# Nanobody design against a bacterial ECF-type RNA polymerase sigma factor

The nanobody covered a mostly helical surface of this bacterial ECF-type sigma factor, where aromatic side chains lay among basic ones, bordered by a short polar loop and an acidic patch. Nothing here was measured: the structures were computed, and every outcome was inferred from them.

Target sequence: MKNLSDELIWRSLKEGNIEAFEILFKNFYPRLFNYGLKISRDIVLTEDSLQDFFLYIYERRQNLSSLETIAPYLFSSYRRFIIKMIQKGKKSRMLRDLDKNMIDLQFTPEEVITKQEATSFREKNLTLILNKLPKRQREVIYLKYYCDLKTIEIAEVMEINYQSVVNTIHKAIKNLREDVSISHLLNS

Starting nanobody: QVQLVETGGGLVQAGGSLRLSCAASGSISSINFMGWFRQAPGKEREFVATISWRGGTTYYADSVKGRFTISRDNGKNMVYLQMHSLKPEDTAIYYCAADDGPLPPSDNDADYWGQGTQVTVSS

The two are predicted to dock like this:
Amino acid sequence: MKNLSDELIWRSLKEGNIEAFEILFKNFYPRLFNYGLKISRDIVLTEDSLQDFFLYIYERRQNLSSLETIAPYLFSSYRRFIIKMIQKGKKSRMLRDLDKNMIDLQFTPEEVITKQEATSFREKNLTLILNKLPKRQREVIYLKYYCDLKTIEIAEVMEINYQSVVNTIHKAIKNLREDVSISHLLNS
Amino acid sequence: QVQLVETGGGLVQAGGSLRLSCAASGSISSINFMGWFRQAPGKEREFVATISWRGGTTYYADSVKGRFTISRDNGKNMVYLQMHSLKPEDTAIYYCAADDGPLPPSDNDADYWGQGTQVTVSS
């Protein structure tokens, strides 16, 4: 796959270029799938919703707005898409009442261990500590460190103002530092 | 049910400025986007600008970028279109629109529409 600029890929998609659509799909499917699975907790629903989402984009391609960056647009749009799909499915009253602003994202041991190996940070209980964070803090941390979104892009995805994201990151980091410190004391 | 009422249209000379307002009322808590479309005589209605209602992200048609600015005031349930450097080609009926879909509306397929306001740009 060639590295093309987001503007070029998006413009080519709008002009009907099927290769641009394939590049878009391959580049974003894994991250969007993992994010969708965090929202729905249902592999089949996530696969179906993501396929429907990309078809929805393809069918409307000629009328899409011009973009400089693709990731925040796709993540915010897919977040709205899968939440609406969950609500329309009526699988349970709890899922139908899903708060658009407060998904219950959970970190897995595998993704936490992989991130620790890529950094110098080491904490045995990090998965448990992360999952103790409030829901909004968990989602912001996931989007920042696992989806590699900038603070302003996270604000777009979660539909909250920039300062709220900054404050949420600061609170999350403070809570993590406090729990790690307590964990080290107890393990002595 | 969402009701949309546009104001601020009128006659303006080329190079001039105009500000459109749209007041929204009704069941607006479910709305994801608000925006502006326009329809010139003999042409299809076309996208002008959209704003994400909760987050404030803006999207513009290429023909108006740098000249038009969309904004909103959630406390007053208002959306605005500030138009500068107006051209005769901008002459159209301007429609306020609202949508609860997953994508910013940039085609002629929003859920709710106002009655429109005429903007005429003279040479």

Residues are numbered sequentially along each chain, without an antibody numbering scheme. In the starting model, the binder's CDR3 lay across target Y56, I57, Y73, R80 and F81, with salt bridges to R60 and K84. CDR1 rested against target R80, and CDR2 reached target E156 and E159. All mutations were in the binder, and each round was built on the best design so far, called the baseline.

Round 1. N108D, in CDR3, made predicted binding much weaker. The asparagine had no consistent contact with the target, and the variant could not be placed reliably, so contacts did not explain the loss. The starting design remained the baseline.

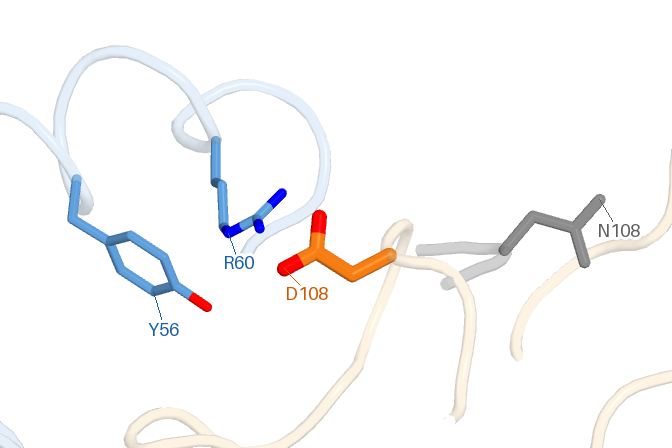
N108D near target Y56 and R60, with the variant overlaid on the earlier pose, the old side chain in gray, the new one in orange and target residues in blue. These views use one predicted model apiece and draw its polar contacts as dashes; the text follows the consensus of the predictions, so the two can differ.

Round 2. Y59S/P102H/S106H, spanning CDR2 and CDR3, gave much weaker predicted binding and was dropped. Binder Y59 had rested on target S65 and Y73 and hydrogen-bonded to E156. Binder P102 had sat against target Y56, R80 and F81, and binder S106 had bonded to the target N63 backbone. The model found no dependable arrangement for the variant, and no single mutation could be blamed.

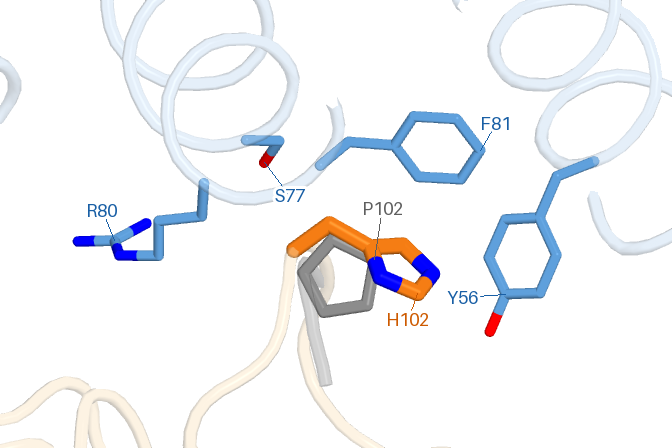
P102H with target Y56, S77, R80 and F81.

Round 3. With S106P alone, in CDR3, predicted binding was stronger. The serine had bonded to the backbone of target N63 and leaned on L64, whereas the proline only grazed S65. The neighboring binder D107 moved from target N63 to L64 and formed hydrogen bonds with S65, while binder T57 lost contact with target E156. Proline restricts the backbone, so the gain may have come from the shape it gave the loop. S106P entered the baseline.

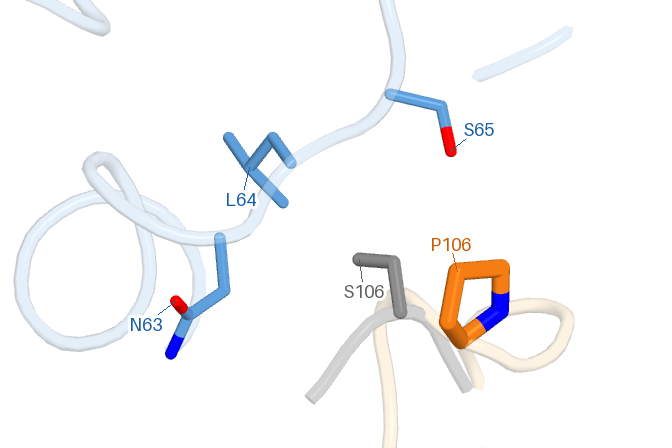
S106P beside target N63, L64 and S65.

Round 4. G101E, in CDR3, left predicted binding far weaker. The glycine had only brushed target R80, and the glutamate variant had no reliable placement. An acid might seem suited to a surface bearing R80 and K84, but nearby opposite charges were not enough, and the contacts offered no cause. Glycine stayed.

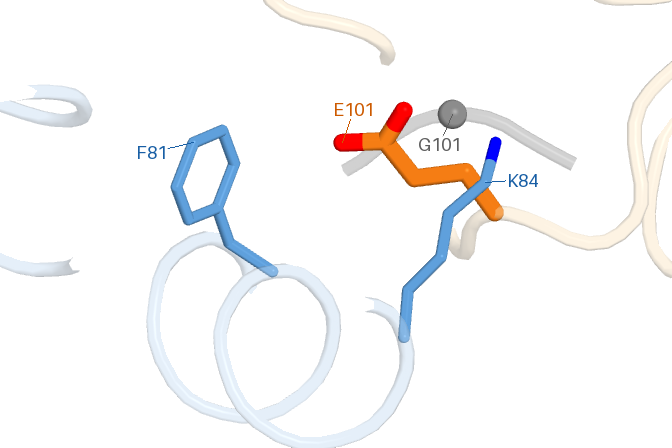
G101E near target F81 and K84.

Round 5. F33P, in CDR1, weakened predicted binding sharply and was discarded. The phenylalanine had lain against target R80, and with proline the complex was too uncertain to interpret. An aromatic ring is a good partner for arginine, and losing it, or constraining the backbone here, may have been the cost.

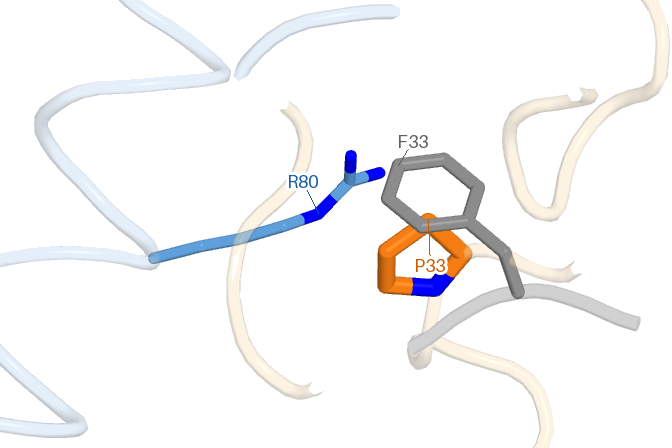
F33P with target R80.

Round 6. G101H/D107S/N108D, all in CDR3, produced stronger predicted binding. In the baseline, binder D107 had engaged target L64, S65 and Y73, and binder N108 had come to pack against and hydrogen-bond to target Y56. Neither replacement kept a consistent contact. Instead, binder H101 took over both interactions with Y56, a role that suits a polar ring.

The pose also shifted. Binder T57 regained target E156, binder Y59 met target Y73, and framework D62 formed a salt bridge with target K14. Binder P102 lost target Y56 and S77, and binder L103 lost target Y73. All three mutations were carried forward, with the credit unresolved among them. N108D, costly alone in the starting design, was evidently acceptable in this setting.

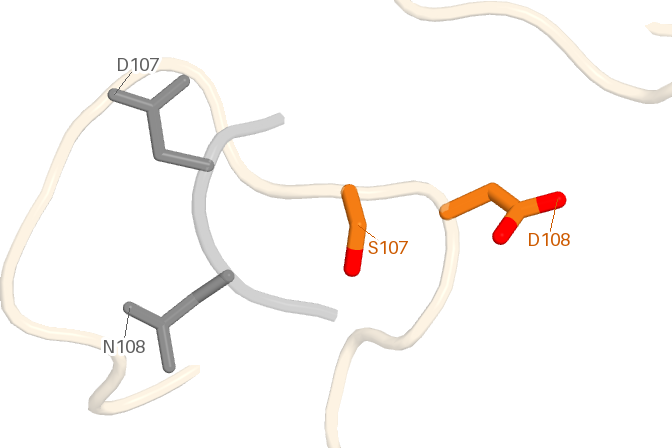
D107S and N108D, with the old binder overlaid on the new pose and no target residue near enough to draw.

Round 7. F33Y, in CDR1, led to much weaker predicted binding. Phenylalanine had packed against target R80, but the tyrosine variant settled into no trustworthy pose. The contacts could not show why an added hydroxyl mattered so much, and the baseline was unchanged.

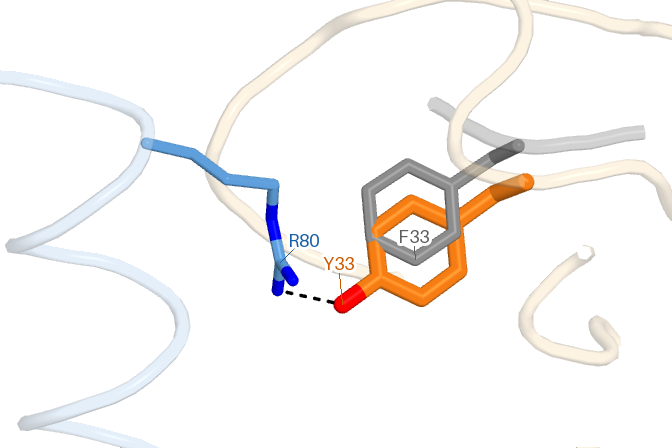
F33Y next to target R80.

Round 8. L103I, in CDR3, strengthened predicted binding. Leucine had sat among target F53, Y56, I57, S77 and F81, and isoleucine kept all of these except I57. Binder H101 lost its hydrogen bond to target Y56, and binder S30 lost a backbone bond to target K100. Contacts alone therefore did not explain the gain, although a side chain branching closer to the backbone may have fitted this largely aromatic patch better. L103I joined the baseline.

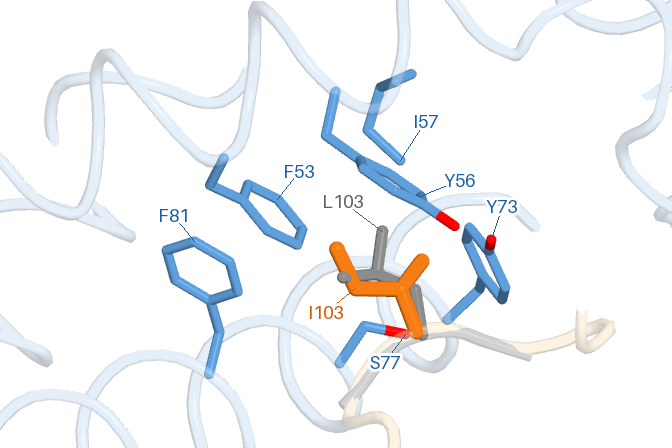
L103I among target F53, Y56, I57, Y73, S77 and F81.

Round 9. F33Y was tried on the new baseline, and predicted binding was again much weaker. This time the tyrosine could be placed, keeping the packing on target R80 and adding a hydrogen bond to it. However, the backbone bond from framework Y60 to target S65 disappeared. The hydroxyl may have disturbed how the binder sat, and phenylalanine was retained.

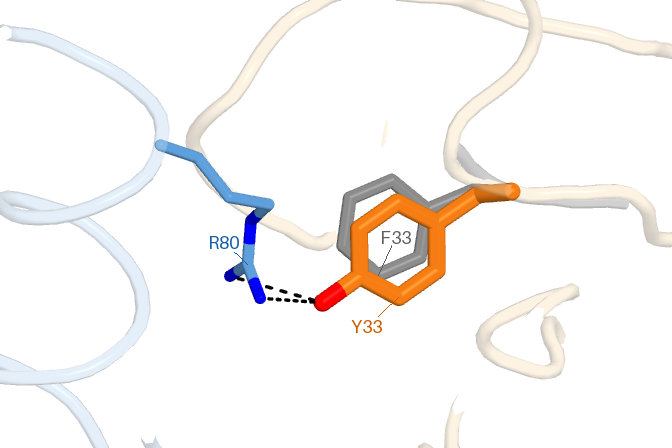
F33Y and target R80.

Round 10. G55F, in CDR2, left predicted binding about the same. Glycine had scarcely reached target E159, while the ring spread over A155, E156, E159 and I160. Binder T57 gained a hydrogen bond to target E156, but binder S52 lost one to E159. The extra packing may have been offset by covering acidic groups that prefer polar partners. The mutation was not adopted.

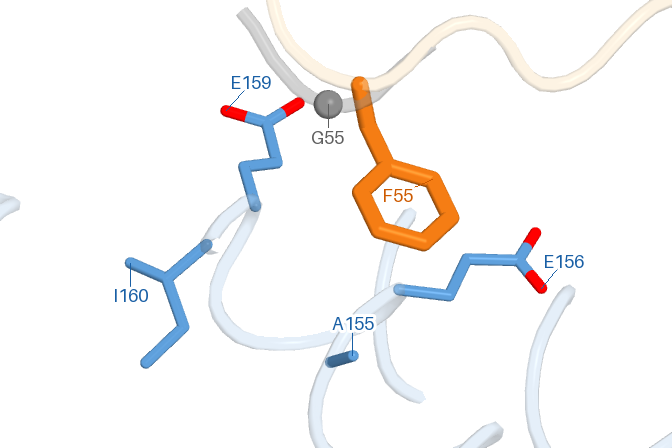
G55F with target A155, E156, E159 and I160.

Round 11. After D100I, in CDR3, predicted binding was far weaker. The aspartate had held target K84 through a salt bridge and a backbone hydrogen bond, and isoleucine made no lasting contact. Binder D99 picked up a salt bridge to K84, but binder N32 came off target R80 and binder R54 lost its packing on target E159. The lysine seemed to need its acidic partner at position 100 specifically, and aspartate stayed.

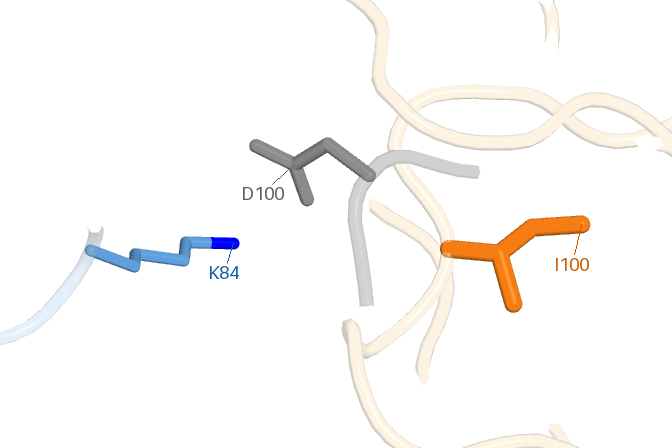
D100I beside target K84.

Round 12. P105L, in CDR3, gave markedly weaker predicted binding and was set aside. Proline had touched target L64, and leucine reached Y56 and R60 as well. Elsewhere, binder Y60 lost its backbone bond to target S65, binder D62 its salt bridge to target K14, and binder I103 its contact with target S77. The proline probably mattered more for loop shape than for its own packing.

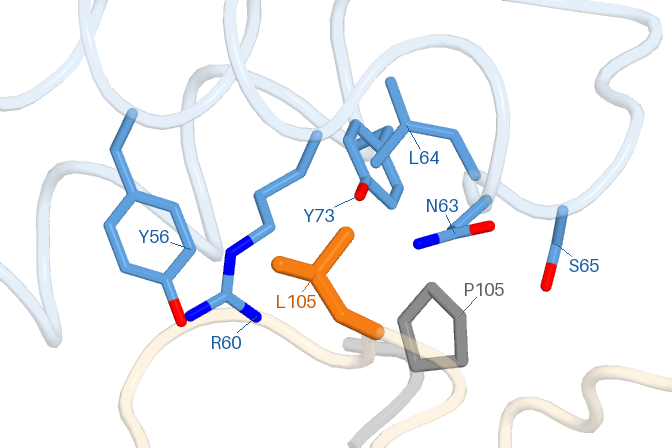
P105L with target Y56, R60, N63, L64, S65 and Y73.

Round 13. R54N/T57N/P105Y, across CDR2 and CDR3, made predicted binding much weaker. Binder N54 still touched target E159 but lacked arginine's salt bridge, while binder N57 stayed on target E156 and added a bond to its backbone. Binder Y105 gave up target L64 and only skimmed S65. The framework links to target S65 and K14 were lost, as was binder H101's packing on target Y56. The lost charge and the lost proline were both plausible causes, and nothing was kept.

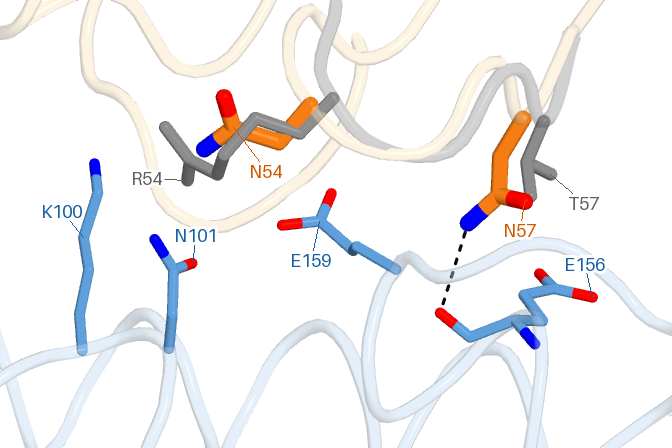
R54N and T57N near target K100, N101, E156 and E159.

Round 14. With G55Y/P104M/P105F, in CDR2 and CDR3, predicted binding came out far weaker. Binder Y55 covered the same target residues as phenylalanine had, and the bond from binder S52 to target E159 was lost again. Binder M104 kept the backbone bond to target Y73 but lacked proline's packing on it. Binder F105 extended from target L64 to Y56, I57 and R60. Replacing adjacent prolines may have loosened the loop, though the effects could not be separated. The baseline stood.

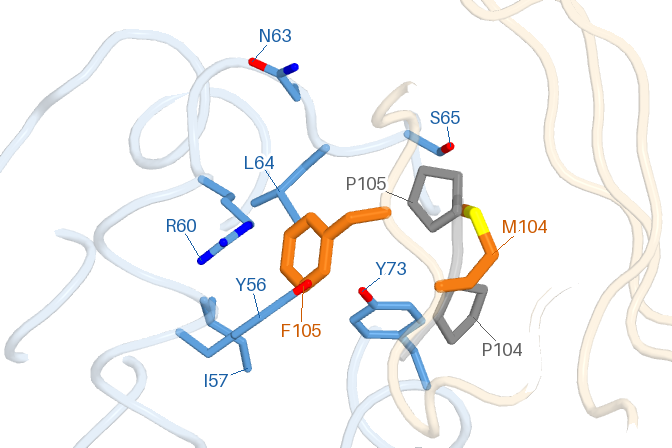
P105F and P104M with target Y56, I57, R60, N63, L64, S65 and Y73.

Round 15. G55H/P102F/P105N, in CDR2 and CDR3, resulted in much weaker predicted binding. Binder H55 bonded to the backbone of target A155 and I160. Binder F102 kept target R80 and F81, trading K84 for F53, Y56 and S77, while binder N105 left target L64 and barely reached R60. Binder S52, Y60 and H101 lost their links to target E159, S65 and Y56, respectively. The new contacts apparently did not make up for these losses, and the set was dropped.

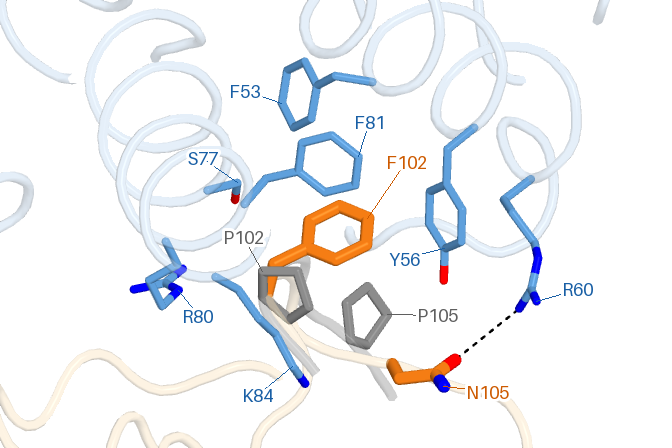
P102F and P105N with target F53, Y56, R60, S77, R80, F81 and K84.

Round 16. P105V, in CDR3, left predicted binding much weaker. Valine contacted target Y56 in place of L64, and binder P106 gained contact with target N63. Even a side chain close to proline in size did not substitute for it, which suggested that the backbone constraint mattered. Proline stayed.

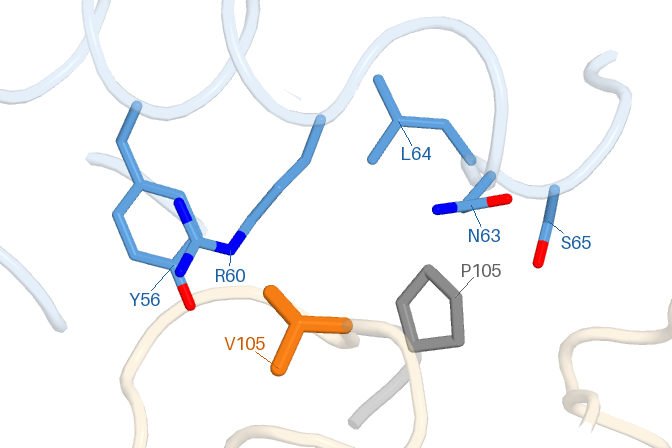
P105V with target Y56, R60, N63, L64 and S65.

The best design was the round 8 baseline, carrying G101H/L103I/S106P/D107S/N108D. Its predicted binding was much stronger than that of the starting nanobody, and its interface was modelled with confidence.

Final nanobody: QVQLVETGGGLVQAGGSLRLSCAASGSISSINFMGWFRQAPGKEREFVATISWRGGTTYYADSVKGRFTISRDNGKNMVYLQMHSLKPEDTAIYYCAADDHPIPPPSDDADYWGQGTQVTVSS

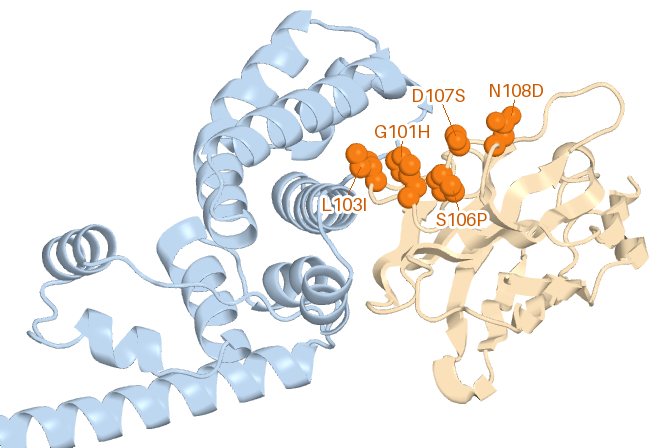
The final complex, with the target in pale blue, the binder in pale orange and side chains that differ from the start as orange spheres.

The predictions favored a proline-rich CDR3 over the target's aromatic patch. Binder I103 sat among target F53, Y56, S77 and F81, flanked by binder P102 on target R80, F81 and K84, and binder P104 on target Y73. Proline was also preferred at binder 105, against target L64, and at 106. Histidine at binder 101 packed on target Y56, although its benefit was never isolated.

Around this center, the models favored phenylalanine at binder 33 against target R80 and an acid at binder 100 for target K84. The best design also kept binder S52 and R54 on target E159, binder T57 on target E156, binder Y59 on target S65 and Y73, and framework links to target K14, S65 and S66. The predictions argued against tyrosine or proline at binder 33, isoleucine at 100, glutamate at 101 and every replacement tried at 105. Added bulk at binder 55 brought no predicted gain, and extra contacts were a poor guide when they displaced existing ones.